Q: What is the target, and where does the antibody sit on it?

A: It is acyl carrier protein from Ruminococcus gnavus. The site is a helical surface and its neighbouring loops. All structures and binding changes here are computational predictions, not observations.

Q: The target sequence is: MRYRNMEIENEIRKIVCSHVDVVLDPDKIQNNGTFDLLGINSINFIRIIIELEEKYSCEFDIDMLSFDAYPNFGEFVKYVKSIVPEN

The starting antibody Fv is: VH: EVQLLESGGGLVQPGGSLRLSCAASGFTVRKYEMSWVRQAPGKGLEWVSAITPGIGITYYADSVKGRFTISRDNSKNTLYLQMNSLRAEDTAVYYCARGLFITTSPNGLWGRGTLVTVSS VL: QSVLTQPPSVSAAPGQKVTISCSGSSSNIGKDDVSWYQQLPGTAPKLLIYDNSKRPSGIPDRFSGSKSGTSATLGITGLQTGDEADYYCGTADVSLDAFVFGGGTKLTVL

Co-folded model of the target and the binder:
Amino acid sequence: MRYRNMEIENEIRKIVCSHVDVVLDPDKIQNNGTFDLLGINSINFIRIIIELEEKYSCEFDIDMLSFDAYPNFGEFVKYVKSIVPEN
Amino acid sequence: EVQLLESGGGLVQPGGSLRLSCAASGFTVRKYEMSWVRQAPGKGLEWVSAITPGIGITYYADSVKGRFTISRDNSKNTLYLQMNSLRAEDTAVYYCARGLFITTSPNGLWGRGTLVTVSS
Amino acid sequence: QSVLTQPPSVSAAPGQKVTISCSGSSSNIGKDDVSWYQQLPGTAPKLLIYDNSKRPSGIPDRFSGSKSGTSATLGITGLQTGDEADYYCGTADVSLDAFVFGGGTKLTVL
């Protein structure tokens, strides 16, 4: 149970790091970090969403497509976990 | 065999409207980003519009905002560009393309283009 | 006026090398990957380089791409007469929420 949730979080970290224009270690993303401090913008955020939707066969709610919907990285991870199919 | 085929171009008066179609085969349009790119005679390429995979977030160049609408019909596997309030400067060959703006398409798929002429 | 600046033309002899520059800003090349397109006379554009330096299948390794800061460069070695074409750089611009092309460079092989 917990190992699957940690695996999803680790994948989210890797996908986020692959779309920002700065070199960033996935393990160094702080849960309380805001997206503007991570170098996220409207374009690379949509790229992150599209990759996550394909990987996990899920769809974000329309009001969750802006990075402004998330107070920090940890809340983004929580939302993604909530929409990933259980099996 | 993947391919894109544009249609719907033609001669239209300023202020008129046209709808361009781009029929896709060999892949599912909803699963890819799709774009329209135009090229005025003797000029360079100008990106016009894009629609993202999935629910379809739309983007437009400033030169066409409020006048053009990108859409797709997933049941017909077809991309559209509705062009209203046409101007002489909209005269161009219009190409549809896969994966230019938000996502990269390593195979680089473009249609052959369709000519739109807006006569003054 | 193009957001991305390219020289209008370049030329070199067959067998030689040429480079084509693409100059942008921190809102485009400085923040996103560059692609290059080849347009042979009378044809649709073709993807030549993506992700700054990667070649699609079927593009020979004499075509190369690189990016530094807010500028990108397309390199072509072993020039052939069949390389005569217009070449465009392209990238996303985060301030415009748009894709932008350079103005194009006409390559002549003499």

How are residues named?

A: Antibody residues carry HC for heavy chain or LC for light chain; all others are the target's. Numbering is sequential along each chain.

Q: What does HC p.Phe101Gln + HC p.Thr103Gly do?

A: In CDR-H3, HC Phe101 rests on Ile43 and makes a backbone hydrogen bond to Arg47, while HC Thr103 touches Ile50. The mutant is predicted to be strongly deleterious, so the starting design stays. No reliable pose emerges; reduced packing against the isoleucines is a plausible cause.

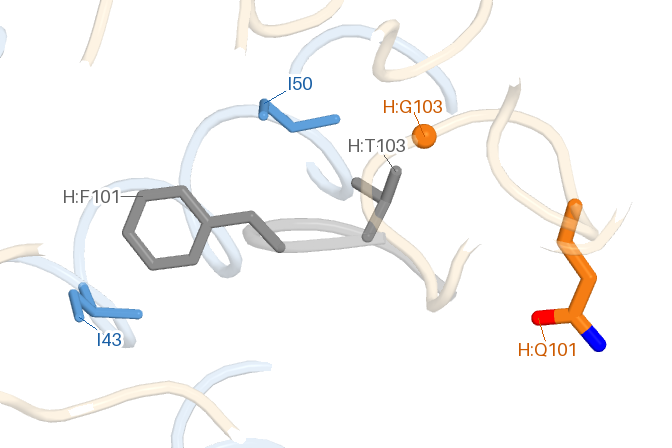
HC p.Phe101Gln + HC p.Thr103Gly are overlaid on the earlier pose near Ile43 and Ile50, with old side chains gray, new ones orange and target residues blue. Each close-up shows one of several predicted models, with close polar atoms joined by dashes; the description keeps to bonds found in a majority of the models.

Q: What about HC p.Ile55Arg + LC p.Asp97Glu?

A: HC Ile55 in CDR-H2 grazes Glu59, Ile62 and Leu65; LC Asp97 in CDR-L3 hydrogen-bonds to Ser42. This is a predicted gain, and both substitutions carry forward. HC Arg55 forms a salt bridge with Glu53, lies against Glu59 and hydrogen-bonds to the Phe60 backbone. LC Glu97 keeps the Ser42 bond, while HC Arg30 loses its salt bridge to Glu59. A long, positive side chain probably suits this acidic patch.

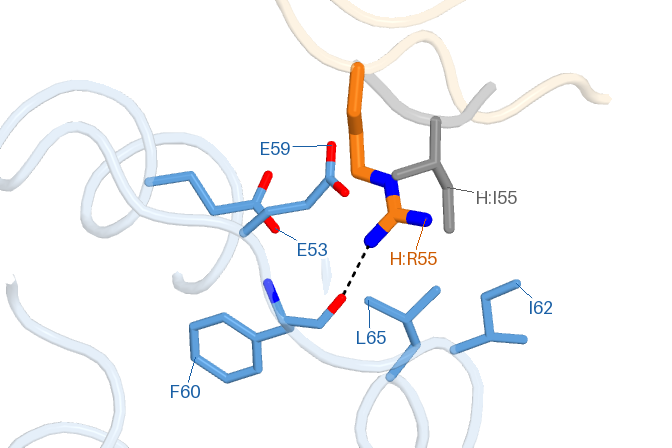
HC p.Ile55Arg is shown with Glu53, Glu59 and Phe60.

Q: And LC p.Asp32Trp + LC p.Ala92Ile?

A: LC Asp32 in CDR-L1 makes a salt bridge with Arg47, and LC Ala92 in CDR-L3 brushes Ile43 and Arg47. The pair is predicted to be deleterious and is dropped. Both new side chains meet Ile43, and tryptophan also reaches Asn44 and Arg47, but the salt bridge and HC Phe101's contacts disappear. The added bulk may crowd CDR-H3.

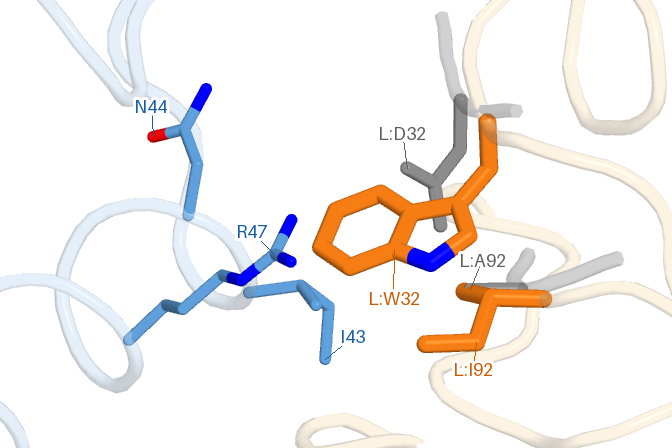
LC p.Asp32Trp + LC p.Ala92Ile are shown with Ile43, Asn44 and Arg47.

Q: How does HC p.Ile57Val + LC p.Glu97Asp fare?

A: HC Ile57 in CDR-H2 contacts Ile46 and Leu65, and LC Glu97 bonds to Ser42. The mutant is predicted to be neutral and is not kept. Valine retains only Leu65, aspartate preserves the Ser42 bond, and HC Arg30 regains Glu59 as HC Arg55 leaves it. These small changes may balance out.

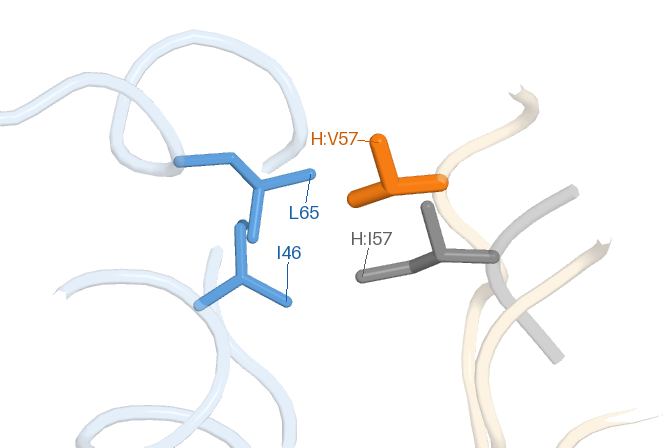
HC p.Ile57Val is shown with Ile46 and Leu65.

Q: What happens with HC p.Ile102Asp + LC p.Lys31Thr?

A: HC Ile102 in CDR-H3 lies against Ile43 and Arg47, with a backbone hydrogen bond to the latter. LC Lys31 in CDR-L1 skims Asn41. A large predicted loss rules the pair out. The pose is uncertain, but burying a charge among isoleucines is probably costly, even near Arg47.

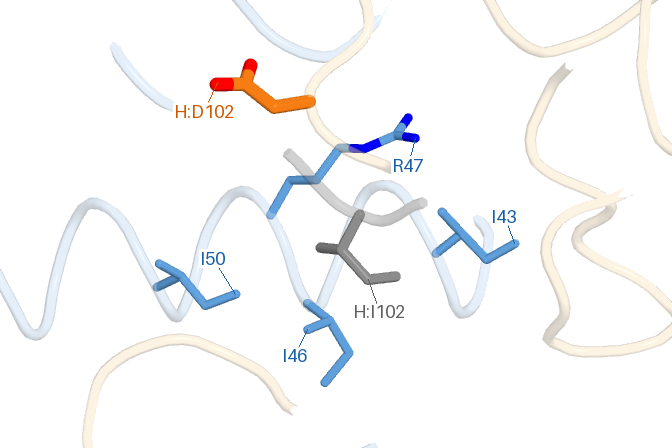
HC p.Ile102Asp is overlaid on the earlier pose with Ile43, Ile46, Arg47 and Ile50.

Q: And HC p.Phe101Ser + LC p.Asp93Asn?

A: HC Phe101 engages Ile43 and Arg47, whereas LC Asp93 in CDR-L3 has no lasting target contact. This mutant is predicted to be strongly deleterious and is set aside. It has no dependable pose. Serine may be too small and polar to cover Ile43, though the LC substitution could matter indirectly.

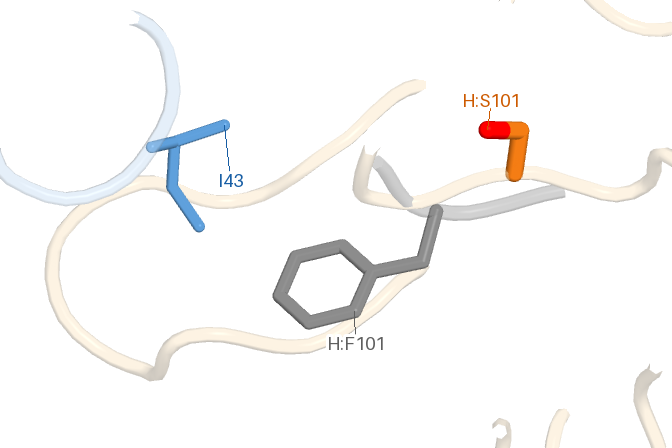
HC p.Phe101Ser is shown with Ile43.

Q: What about HC p.Ile57Leu + HC p.Ile102Phe?

A: HC Ile57 touches Ile46 and Leu65, and HC Ile102 touches Ile43 and Arg47. The mutant is predicted to be beneficial and becomes the best design so far. HC Leu57 keeps only Leu65, while HC Phe102 spans Ile43, Ile46, Arg47 and Ile50 with the backbone bond intact. The ring probably covers this hydrophobic helix face more fully, although neither substitution appears alone.

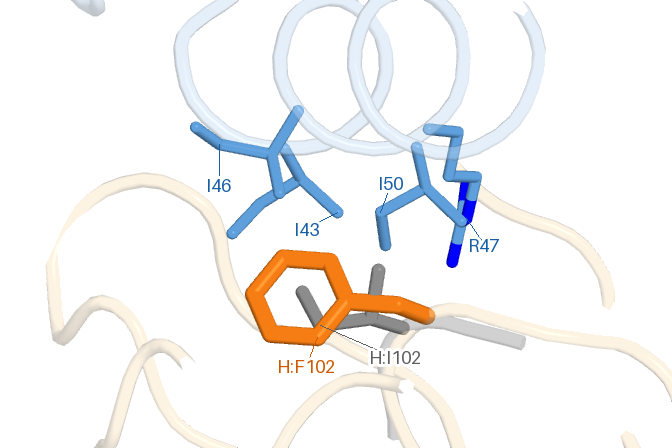
HC p.Ile102Phe is shown with Ile43, Ile46, Arg47 and Ile50.

Q: How does HC p.Tyr59Leu + LC p.Glu97Pro compare?

A: HC Tyr59 in CDR-H2 just reaches Ile46, and LC Glu97 bonds to Ser42. The result is a predicted loss, so neither is kept. HC Leu59 makes no stable contact, and proline trades the Ser42 bond for packing on Ile43. HC Arg55 also loses its bonds to Glu53 and Phe60. These polar losses seem to outweigh contacts gained elsewhere.

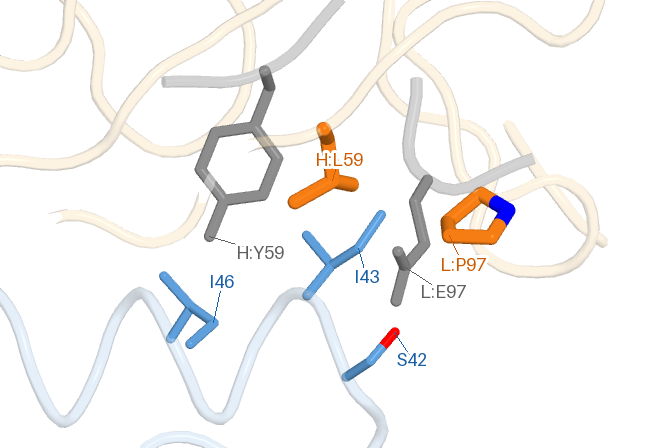
HC p.Tyr59Leu + LC p.Glu97Pro are shown with Ser42, Ile43 and Ile46.

Q: And HC p.Arg55Tyr + HC p.Tyr59Phe?

A: HC Arg55 holds Glu53, Glu59 and Phe60, while HC Tyr59 grazes Ile46. Predicted to be strongly deleterious, the pair is discarded. The antibody cannot be placed reliably, but tyrosine's inability to replace the salt bridge is a likely factor.

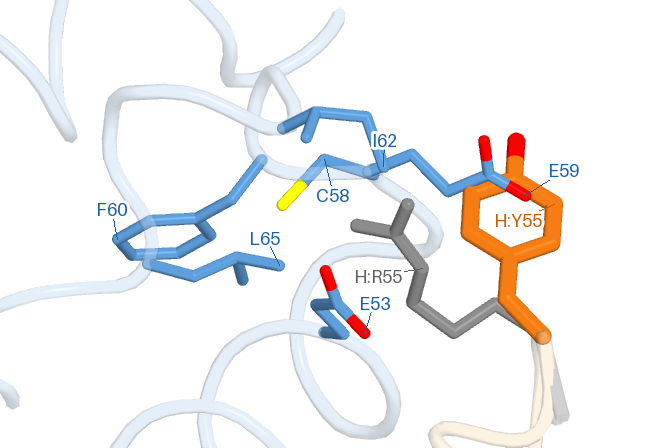
HC p.Arg55Tyr is overlaid on the earlier pose with Glu53, Glu59 and Phe60.

Q: What does HC p.Arg55Leu + LC p.Lys31Glu do?

A: HC Arg55 bonds to Glu53 and Phe60; LC Lys31 lightly touches Asn41. The predicted loss is large, and the best design so far stands. Leucine rests on Glu59 and Leu65, and LC Glu31 hydrogen-bonds to Asn41. That new bond apparently cannot make up for arginine's polar interactions.

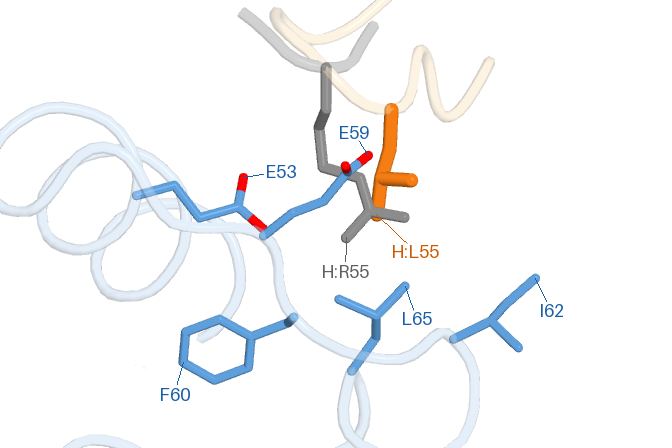
HC p.Arg55Leu is shown with Glu53, Glu59, Phe60 and Leu65.

Q: What about HC p.Phe102Gln + LC p.Ala92Phe?

A: HC Phe102 covers Ile43, Ile46, Arg47 and Ile50, and LC Ala92 brushes Ile43 and Arg47. The mutant is predicted to be strongly deleterious and is dropped. With no trustworthy pose, the reasons are tentative: glutamine may be too polar for this face, and the new LC ring may crowd it.

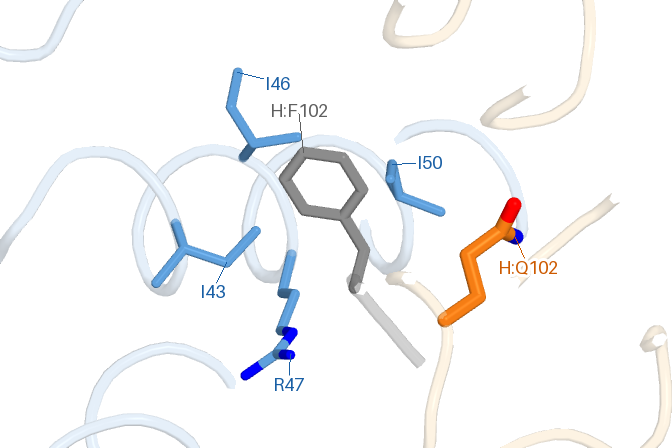
HC p.Phe102Gln is shown with Ile43, Ile46, Arg47 and Ile50.

Q: And HC p.Arg55Leu + LC p.Lys31Asn?

A: HC Arg55 engages Glu53, Glu59 and Phe60, while LC Lys31 skims Asn41. This brings a large predicted loss and is not retained. Leucine only grazes the loop around Phe60, and asparagine scarcely reaches Asp21 and Asn41. HC Leu55 has now fared similarly with different partners, which points to arginine's removal as the cause.

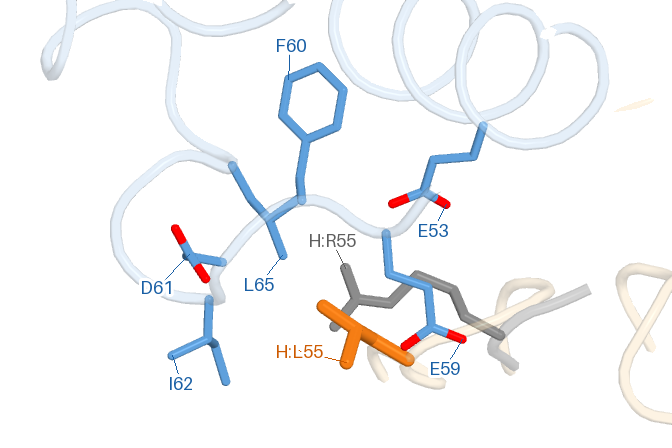
HC p.Arg55Leu is shown with Glu53, Glu59, Phe60 and Asp61.

Q: How does HC p.Phe102Leu + LC p.Asp93Leu fare?

A: HC Phe102 spans the helix face from Ile43 to Ile50; LC Asp93 has no regular target partner. The pair is predicted to be strongly deleterious and is left behind. HC Leu102 merely brushes Arg47 and Ile50, LC Leu93 finds no steady contact, and HC Phe101 loses Ile43. Hydrophobicity alone seems insufficient at HC 102; the ring's breadth probably matters.

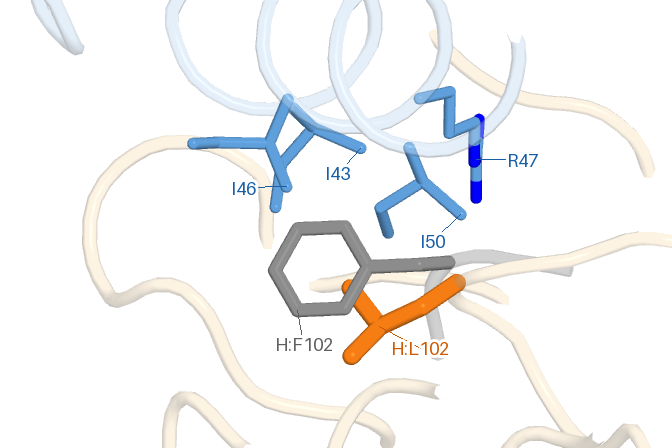
HC p.Phe102Leu is shown with Ile43, Ile46, Arg47 and Ile50.

Q: What happens with HC p.Phe101Leu + LC p.Asp32Glu?

A: HC Phe101 rests on Ile43 and bonds through its backbone to Arg47, which also pairs with LC Asp32. A predicted gain makes this the best design so far. Both new residues preserve those interactions, while LC Val94 gains a backbone hydrogen bond to Ser42 and LC Glu97 packs against that serine. A subtly better fit may explain it, but the credit cannot be divided.

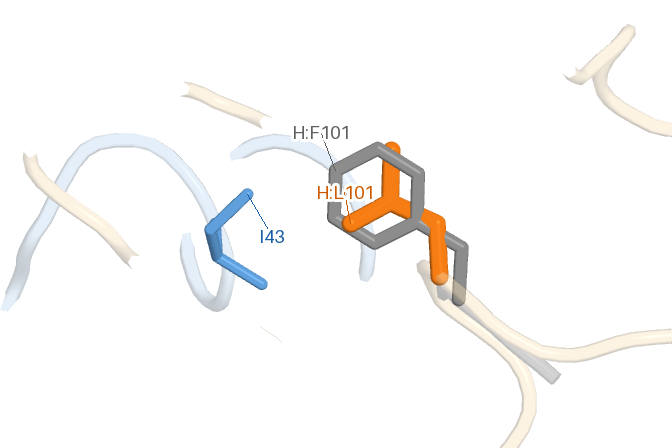
HC p.Phe101Leu is shown with Ile43.

Q: And HC p.Arg55Leu + HC p.Leu101Pro?

A: HC Arg55 holds Glu53, Glu59 and Phe60, and HC Leu101 engages Ile43 and Arg47. The mutant is predicted to be strongly deleterious and is rejected. Its pose is unresolved. Losing arginine could be enough, and proline may also distort the CDR-H3 backbone.

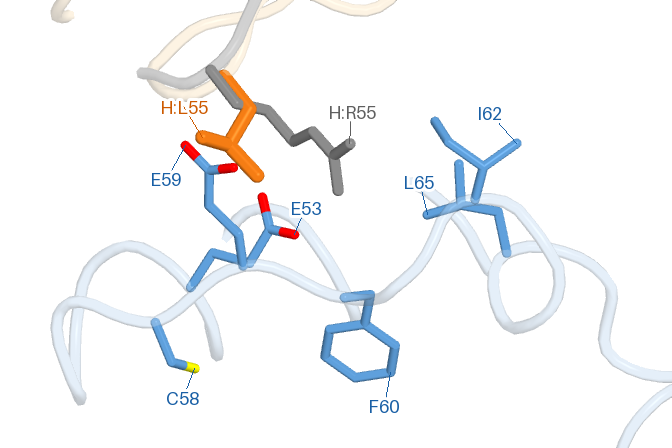
HC p.Arg55Leu is overlaid on the earlier pose with Glu53, Glu59 and Phe60.

Q: What about HC p.Gly54Lys + LC p.Lys31Thr?

A: HC Gly54 in CDR-H2 has no persistent contact, and LC Lys31 grazes Asp21 and Asn41. The pair is predicted to be neutral and is not adopted. HC Lys54 hydrogen-bonds to the Glu53 backbone, HC Arg55 adds a Glu59 salt bridge and Leu65 packing, and LC Thr31 has no steady partner. The contacts do not explain the lack of benefit.

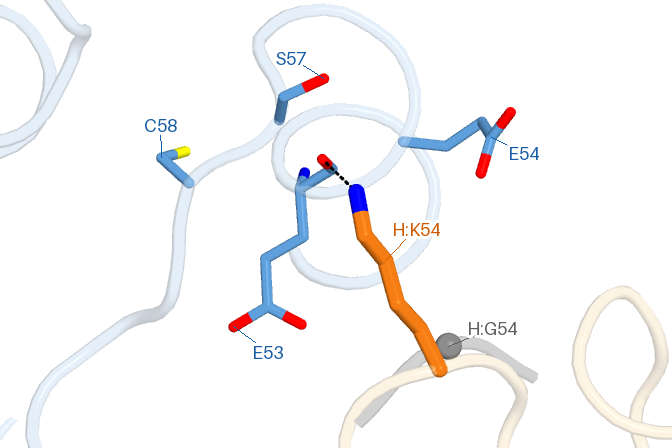
HC p.Gly54Lys is shown with Glu53, Glu54, Ser57 and Cys58.

Q: How does HC p.Arg55Ile + LC p.Glu97Asp compare?

A: HC Arg55 engages Glu53, Glu59 and Phe60, and LC Glu97 lies against Ser42. Restoring these starting residues gives a large predicted loss, so neither is kept. Isoleucine meets Ile62 and aspartate bonds to Ser42, but HC Thr52 loses Ile50 and LC Val94 loses its Ser42 bond. Since LC Asp97 appeared in a neutral mutant, the missing arginine is the likelier cause.

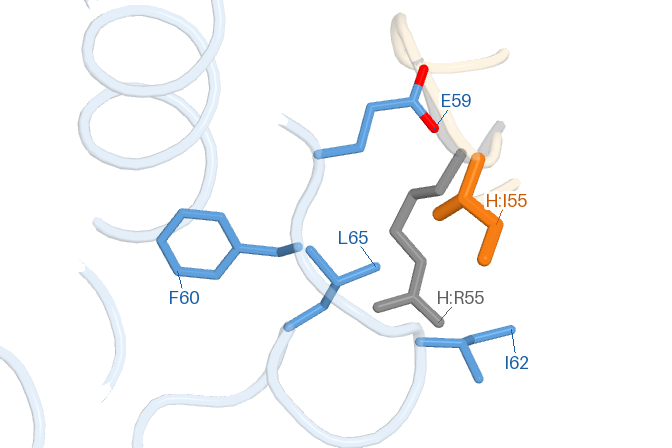
HC p.Arg55Ile is shown with Glu59, Phe60, Ile62 and Leu65, with the earlier antibody overlaid on the new pose.

Q: Which design is best overall?

A: It carries HC p.Ile55Arg + HC p.Ile57Leu + HC p.Phe101Leu + HC p.Ile102Phe + LC p.Asp32Glu + LC p.Asp97Glu, a large predicted gain over the start, with a confidently modelled interface. Its sequence is: VH: EVQLLESGGGLVQPGGSLRLSCAASGFTVRKYEMSWVRQAPGKGLEWVSAITPGRGLTYYADSVKGRFTISRDNSKNTLYLQMNSLRAEDTAVYYCARGLLFTTSPNGLWGRGTLVTVSS VL: QSVLTQPPSVSAAPGQKVTISCSGSSSNIGKEDVSWYQQLPGTAPKLLIYDNSKRPSGIPDRFSGSKSGTSATLGITGLQTGDEADYYCGTADVSLEAFVFGGGTKLTVL

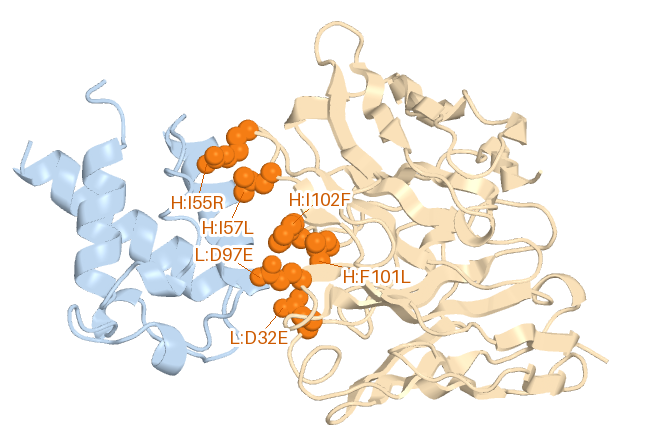
The final complex shows the target in pale blue and the antibody in pale orange, with changed side chains as orange spheres.

Q: What does this target want from a binder?

A: Substitutions came in pairs, so single-position preferences are inferences. The predictions favor a hydrophobic centre: phenylalanine at HC 102 across Ile43, Ile46, Arg47 and Ile50, and leucine or phenylalanine at HC 101 on Ile43, both with backbone bonds to Arg47. HC Thr52 and HC Pro53 add cover on Ile50, and an aliphatic residue at HC 57 meets Leu65.

Around that centre, they favor arginine at HC 55 for Glu53 and the Phe60 backbone, an acidic residue at LC 32 for Arg47, and LC Val94 with an acidic LC 97 beside Ser42. They disfavor uncharged residues at HC 55, polar residues at HC 101 or HC 102, leucine at HC 102, proline at HC 101 or LC 97, and added bulk that crowds LC 32 and LC 92.